TsaE, here from Alphaproteobacteria, is a protein that helps make the tRNA modification threonylcarbamoyladenosine. The site in question combines a loop and neighboring strands, rich in nonpolar side chains, with an acidic helical stretch.

Target sequence: METWGASELAGEAETAAAARRLAPLLRPGDCLLLSGEIGAGKSTFARALIRAALGDEEAEVPSPTFTLVQPYAAPVAEIWHADLYRLGDPGEVAELGLWEALEDGAICLIEWPERLEGSTPVGALHLHLQAGEHAHRLALSGPQAWRDRLEAAFDPV

Starting binder, a helical miniprotein of 87 residues: SRKKQVAALHLISPFFDENANKPVMEEIYEAFVRELIEEYGISADEIGAGAEVLNRILSKALPPDSEPGQKLEAFMKMLFKVIKKFQ

Co-folded model of the target and the binder:
Amino acid sequence: METWGASELAGEAETAAAARRLAPLLRPGDCLLLSGEIGAGKSTFARALIRAALGDEEAEVPSPTFTLVQPYAAPVAEIWHADLYRLGDPGEVAELGLWEALEDGAICLIEWPERLEGSTPVGALHLHLQAGEHAHRLALSGPQAWRDRLEAAFDPV
Amino acid sequence: SRKKQVAALHLISPFFDENANKPVMEEIYEAFVRELIEEYGISADEIGAGAEVLNRILSKALPPDSEPGQKLEAFMKMLFKVIKKFQ
């Protein structure tokens, strides 16, 4: 999938700000795939996105060691935050109920989507965080519908 | 039902995270299982099915000779013991 969006993120605050700008654009049934190496800001991004979608900047969004999925009751939809780092094979995703939740209108925010080995929803937004020497980089890819949605919301005045 | 089995799985997982490094106290597990039954309407059989799925997934990720694998084993042993009391 070709990258059609990119942002430089100078620090943790900028990573959180990018997530907060995305949060109001979420719709029921959206799937977001958040990739990147350890230390690239994935947890910072995920936490900020969930807090913004909940409307509560003090919400507990833990970084669990063994939890595979954490549901959150946001006004727009239930948000299923999945961390697939410990997933043994892609077939196990069905046992987590992740795709059924998506079909039922939940928003799925998935960290470590590489564990799915290409078995990802067709309509998903791909967000790749890449650590750099002086800043992180957020790269966006996905279907045209996502590009249109994001460009309409982020167009310059 | 399958939806309740999945719900149980996702309630058990954070319970394990919270309790993996704490002393295993049976009354804490009893209170947890009772909450799933009384507050979430999930049967003991559904809790057991969800626990079995979680155990299968995490056992593959956590070698039994490792400290996290040993914590998983101890956790699951107590959890299944307690589930049995409600069946």

All structures and effects on binding described here come from computation rather than measurement.

At the outset, the binder's helix 1 spans the site. Its Asp17 hydrogen-bonds to the backbone of the target's Thr65, Phe66 and Thr67, its His10 lies against the target's Val69, Trp80 and Leu96, and its Arg2 and Lys3 pair with the target's Glu100 and Asp104. Helix 3 and the following loop add nonpolar contacts and further salt bridges. Each design makes swaps in the best binder so far, called the parent.

## Design 1: positions 2, 13 and 57

Arg2→Lys, Ser13→Ile and Ile57→Asn are predicted to weaken binding greatly. In the parent, Arg2 reaches both the target's Glu100 and its Ala94 backbone, Ser13 grazes the target loop, and Ile57 rests on the target's Leu68 and Glu92. The variant has no reliable placement on the target. Lysine's poorer hydrogen bonding, crowding at position 13 or a polar residue at 57 could each be responsible.

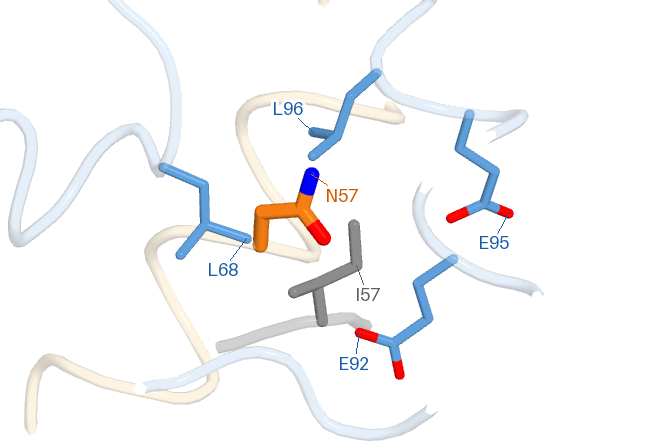
Ile57→Asn near the target's Leu68, Glu92, Glu95 and Leu96, with the old side chain gray, the new one orange and target residues blue. In every panel, a dashed line is a polar contact in that particular model; a bond that most other predictions lack is treated as absent in the text.

## Design 2: positions 13 and 20

With Ser13→Gly and Ala20→Leu, the binder ranks higher. Position 13 stays in marginal contact, but Leu20, in a loop, settles against the target's Phe66, which alanine hardly reached. Covering more of that ring is a plausible source of the gain, although neither swap is tested alone and other contacts shift too. This design becomes the parent.

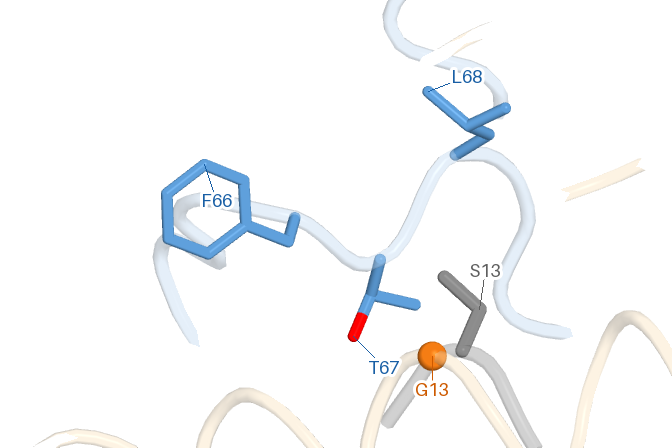
Ser13→Gly beside the target's Phe66, Thr67 and Leu68.

## Design 3: positions 3 and 56

Lys3→Gly with Arg56→Thr gives a large predicted loss. The parent's Lys3 and Arg56 form salbridges with the target's Asp104 and Glu95, respectively. Neither replacement is charged, and glycine may also loosen helix 1, which could explain why no convincing complex emerges.

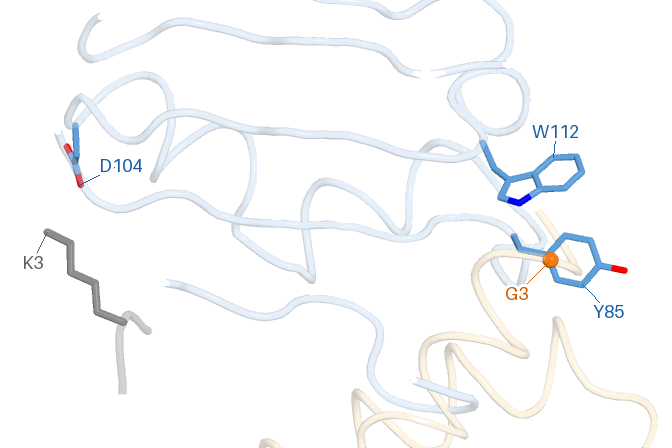
Lys3→Gly, overlaid on the parent's pose, with the target's Tyr85, Asp104 and Trp112.

## Design 4: positions 10, 53 and 58

The combination of His10→Asp, Val53→Glu and Leu58→Glu scores far below the parent. Before the swaps, His10 sits on the target's Val69 and Trp80, Val53 on its Glu95, and Leu58 on its Phe66. The new arrangement is uncertain, but carboxylates are probably ill suited to a surface that is partly nonpolar and partly acidic.

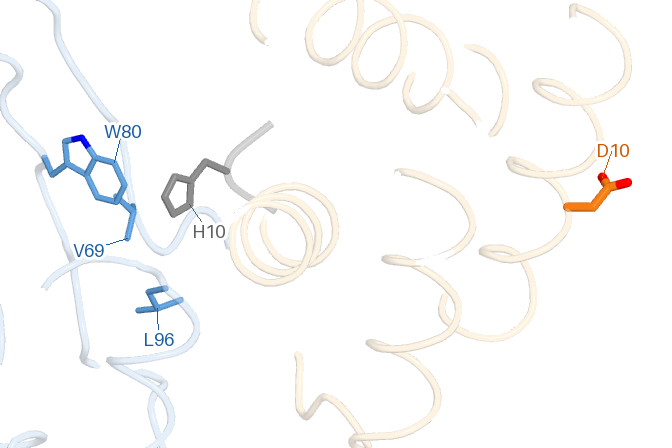
His10→Asp, overlaid on the parent's pose, with the target's Val69, Trp80 and Leu96.

## Design 5: positions 57 and 60

A binder carrying Ile57→Thr and Lys60→Arg is predicted to bind much more weakly. The parent's Ile57 contacts the target's Leu68 and Glu92, and its Lys60 pairs with that same glutamate. The variant cannot be positioned with confidence. Because arginine keeps the charge, suspicion falls on the smaller, more polar threonine, though the shape of residue 60 may matter too.

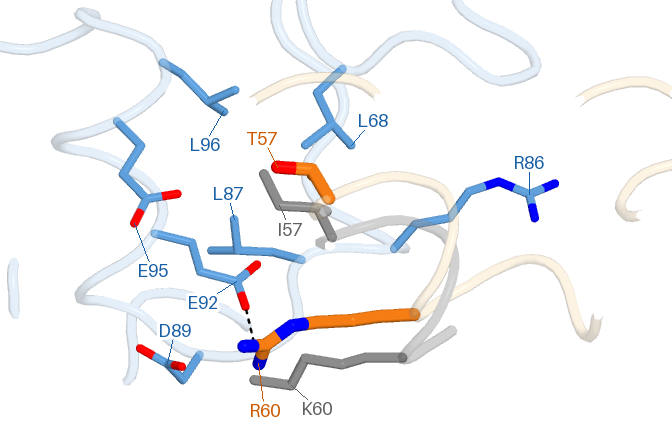
Ile57→Thr and Lys60→Arg among target residues including Leu68, Asp89 and Glu92.

## Design 6: positions 60 and 61

Lys60→Tyr and Ala61→Trp together rank far lower. Tyr60 trades the salt bridge with the target's Glu92 for contact with its Gly88. Where Ala61 touched only the target's Arg86, Trp61 hydrogen-bonds to that residue's backbone and extends over Leu87 and Gly88. The added aromatic surface apparently does not repay the lost charge pair, or the bulk strains the binder's loop.

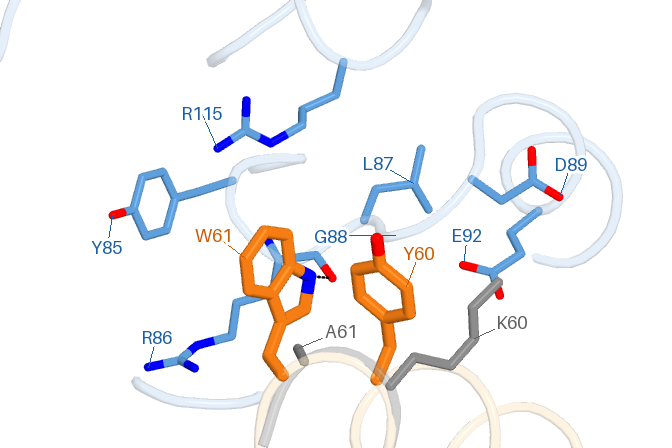
Ala61→Trp and Lys60→Tyr with target residues including Arg86, Leu87, Gly88 and Glu92.

## Design 7: positions 10, 58 and 60

His10→Phe, Leu58→Ile and Lys60→Asn bring a steep predicted loss. No dependable complex is available, so the explanation rests on the parent. Phenylalanine cannot reproduce His10's hydrogen bond to the target's Leu96 backbone, asparagine cannot form a salt bridge with its Glu92, and isoleucine may fit its Phe66 differently.

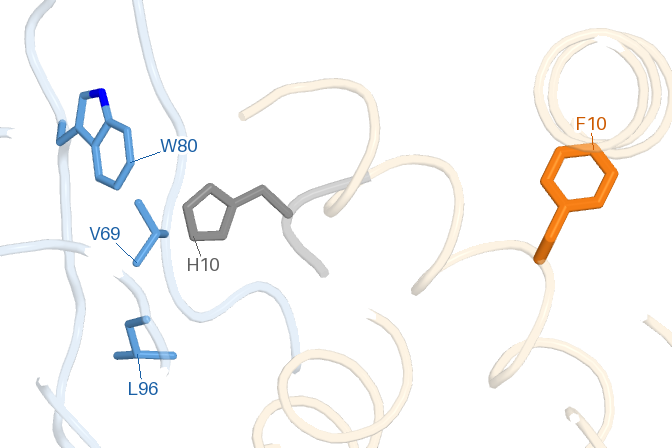
His10→Phe, overlaid on the parent's pose, with the target's Val69, Trp80 and Leu96.

## Design 8: positions 13 and 20

Gly13→Ser and Leu20→Pro are predicted to weaken binding sharply. The parent's Gly13 only brushes the target, while its Leu20 covers the target's Phe66; the variant's contacts are unresolved. The starting binder accommodates Ser13, so proline is the likelier cause, since it removes leucine's reach and constrains the backbone.

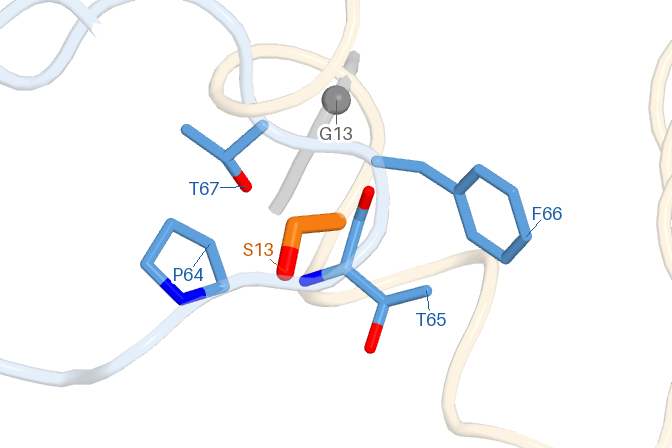
Gly13→Ser, overlaid on the parent's pose, with the target's Pro64, Thr65, Phe66 and Thr67.

## Design 9: positions 3, 16 and 58

With Lys3→Arg, Phe16→Trp and Leu58→Tyr, the design scores far below the parent. Arg3 keeps the salt bridge to the target's Asp104, and Trp16 still meets its Phe66. Tyr58 even adds a hydrogen bond to the Phe66 backbone and contact with the target's Leu68. However, the binder's Asp17 no longer nestles against the target's Thr65 and Phe66, and the binder's Leu54 leaves Leu68. The larger rings may disturb the fit around the loop.

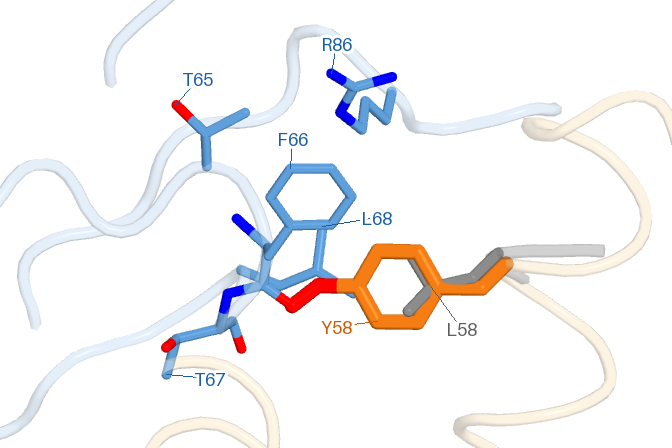
Leu58→Tyr beside target residues including Phe66, Leu68 and Arg86.

## Design 10: positions 7, 46 and 72

Ala7→Gln, Glu46→Asp and Leu72→Phe yield a predicted gain. None of these positions, in helices 1, 3 and 4, touches the target consistently before or after the swaps. The binder's Leu58 picks up contact with the target's Arg86, but the contacts offer no direct explanation. All three swaps pass into the new parent.

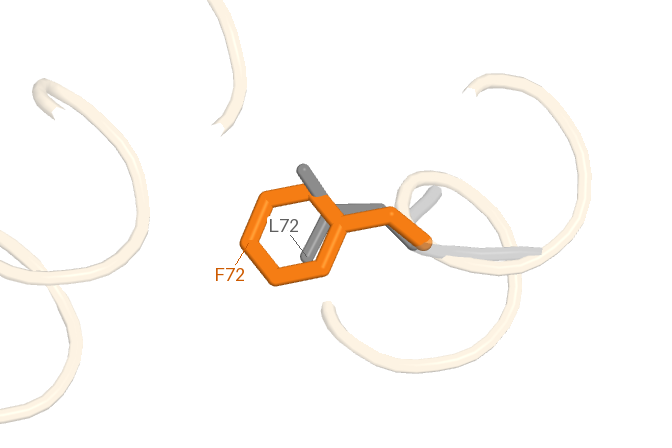
Leu72→Phe, with no target residue close enough to be drawn.

## Design 11: positions 9, 16 and 20

Leu9→Ala, Phe16→Met and Leu20→Tyr produce a design that ranks lower. Shortening residue 9 removes its contact with the target's Leu96, while Met16 and Tyr20 both remain on the target's Phe66. New contacts appear along helix 1, but they seem not to offset the missing leucine or a poorer fit around the ring.

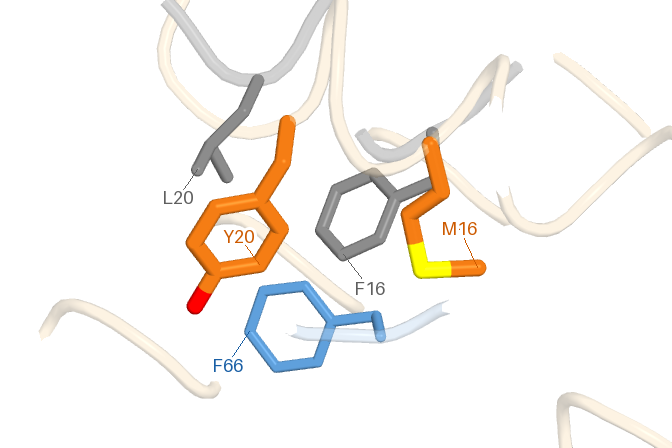
Leu20→Tyr and Phe16→Met around the target's Phe66.

## Design 12: positions 29, 53 and 77

Tyr29→His, Val53→Ile and Lys77→Glu leave predicted binding about the same. Positions 29 and 77 make no lasting contact with the target, and Ile53 lies against the target's Glu95 just as valine did. A salt bridge from the binder's Lys60 to the target's Asp89 disappears without evident cost. The parent is retained.

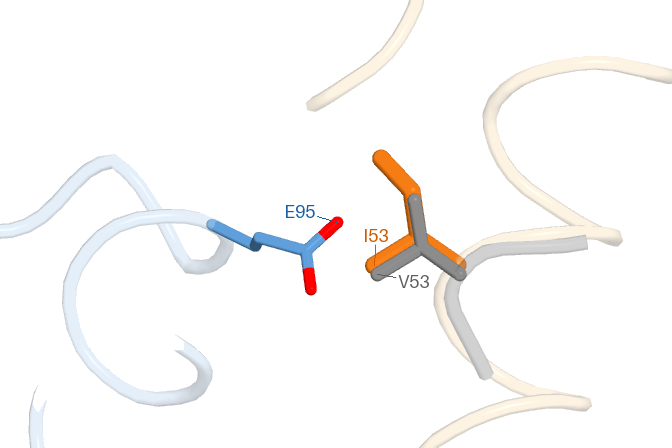
Val53→Ile next to the target's Glu95.

## Design 13: positions 13, 14 and 62

After Gly13→Ser, Pro14→Gln and Leu62→Phe, the binder is predicted to bind more tightly. Ser13 and Gln14 make backbone hydrogen bonds to the target's Thr67, which glycine grazed and proline merely leaned on. Removing proline may also make helix 1 more regular. Phe62 reaches the target's Thr65 and Arg86 as well as Phe66, leucine's only partner. Together these changes appear to outweigh the contacts that helix 1 loses, notably with the target's Trp80. This design becomes the parent.

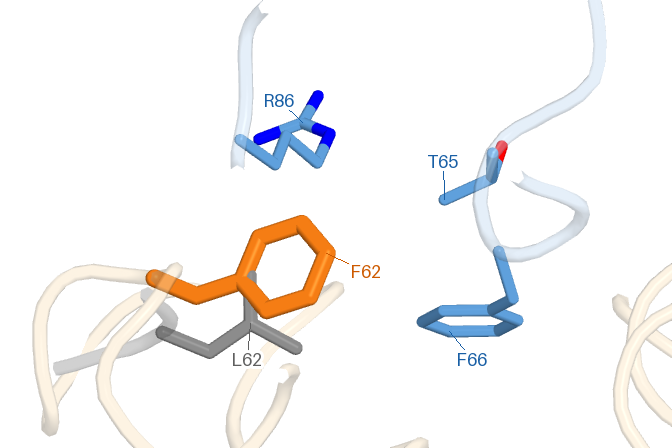
Leu62→Phe with the target's Thr65, Phe66 and Arg86.

## Design 14: positions 10, 60 and 72

His10→Lys, Lys60→His and Phe72→Leu cause a large predicted loss. In this parent, His10 fits against the target's Val69 and Leu96, Lys60 pairs with its Glu92, and Phe72 now reaches its Phe66. The variant gives no trustworthy pose, and each swap could contribute: lysine lacks histidine's ring, histidine is mostly uncharged, and leucine is shorter than phenylalanine.

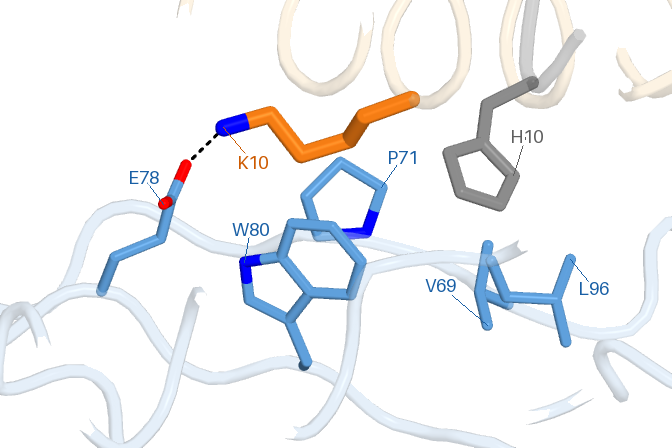
His10→Lys among target residues including Val69, Trp80 and Leu96.

## Design 15: positions 53, 56 and 68

Val53→Ile, Arg56→Ala and Pro68→Ile rank far lower than the parent. Ile53 stays on the target's Glu95, but Ala56 gives up the salt bridge to it. Ile68 meets the target's Phe66 more fully than proline did, while the binder's Ile57 and Leu58 lose nonpolar contacts. Since Ile53 is tolerated in design 12 and Arg56 is also missing in design 3, the lost arginine is a likely contributor, though Ile68 cannot be excluded.

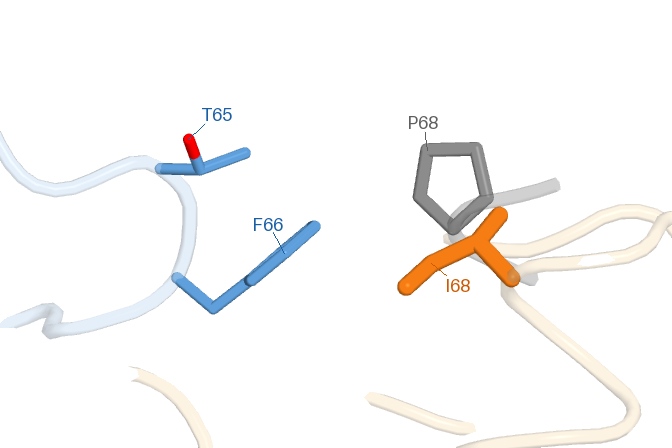
Pro68→Ile beside the target's Thr65 and Phe66.

## What the target wants

Design 13 is the best overall, with a large predicted gain over the start. It carries Ala7→Gln, Pro14→Gln, Ala20→Leu, Glu46→Asp, Leu62→Phe and Leu72→Phe, while position 13 has returned to serine.

Final sequence: SRKKQVQALHLISQFFDENLNKPVMEEIYEAFVRELIEEYGISADDIGAGAEVLNRILSKAFPPDSEPGQKFEAFMKMLFKVIKKFQ

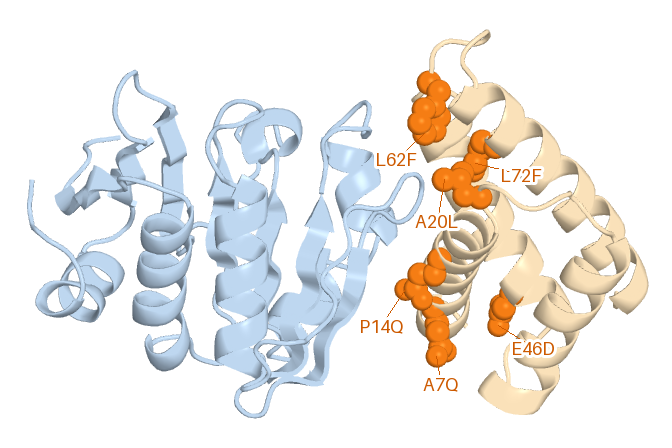
The final complex, with the target pale blue, the binder pale orange and side chains that differ from the start shown as orange spheres.

The predictions favor a binder that surrounds the target's Phe66 with nonpolar side chains, here Phe16, Leu20, Leu58, Phe62, Phe72 and Phe75. They also favor hydrogen bonds to the same loop, from the binder's Asp17 and from the backbone at positions 13 and 14. Histidine suits binder position 10, where it combines packing with a hydrogen bond to the target's Leu96, and isoleucine suits position 57. Along the acidic stretch, positive charge is preferred: the binder's Arg2, Arg56 and Lys60 pair with the target's Glu100, Glu95 and Glu92, respectively.

Because the swaps come in groups, the cautions about single positions are inferences. The predictions disfavor removing the charge at binder position 56 or 60, replacing His10, putting polar residues at 57 or 58, adding acids that face the site, and placing proline at 20. Extra bulk is no sure benefit either, since a large ring can add contacts in a design that is nonetheless predicted to bind far more weakly.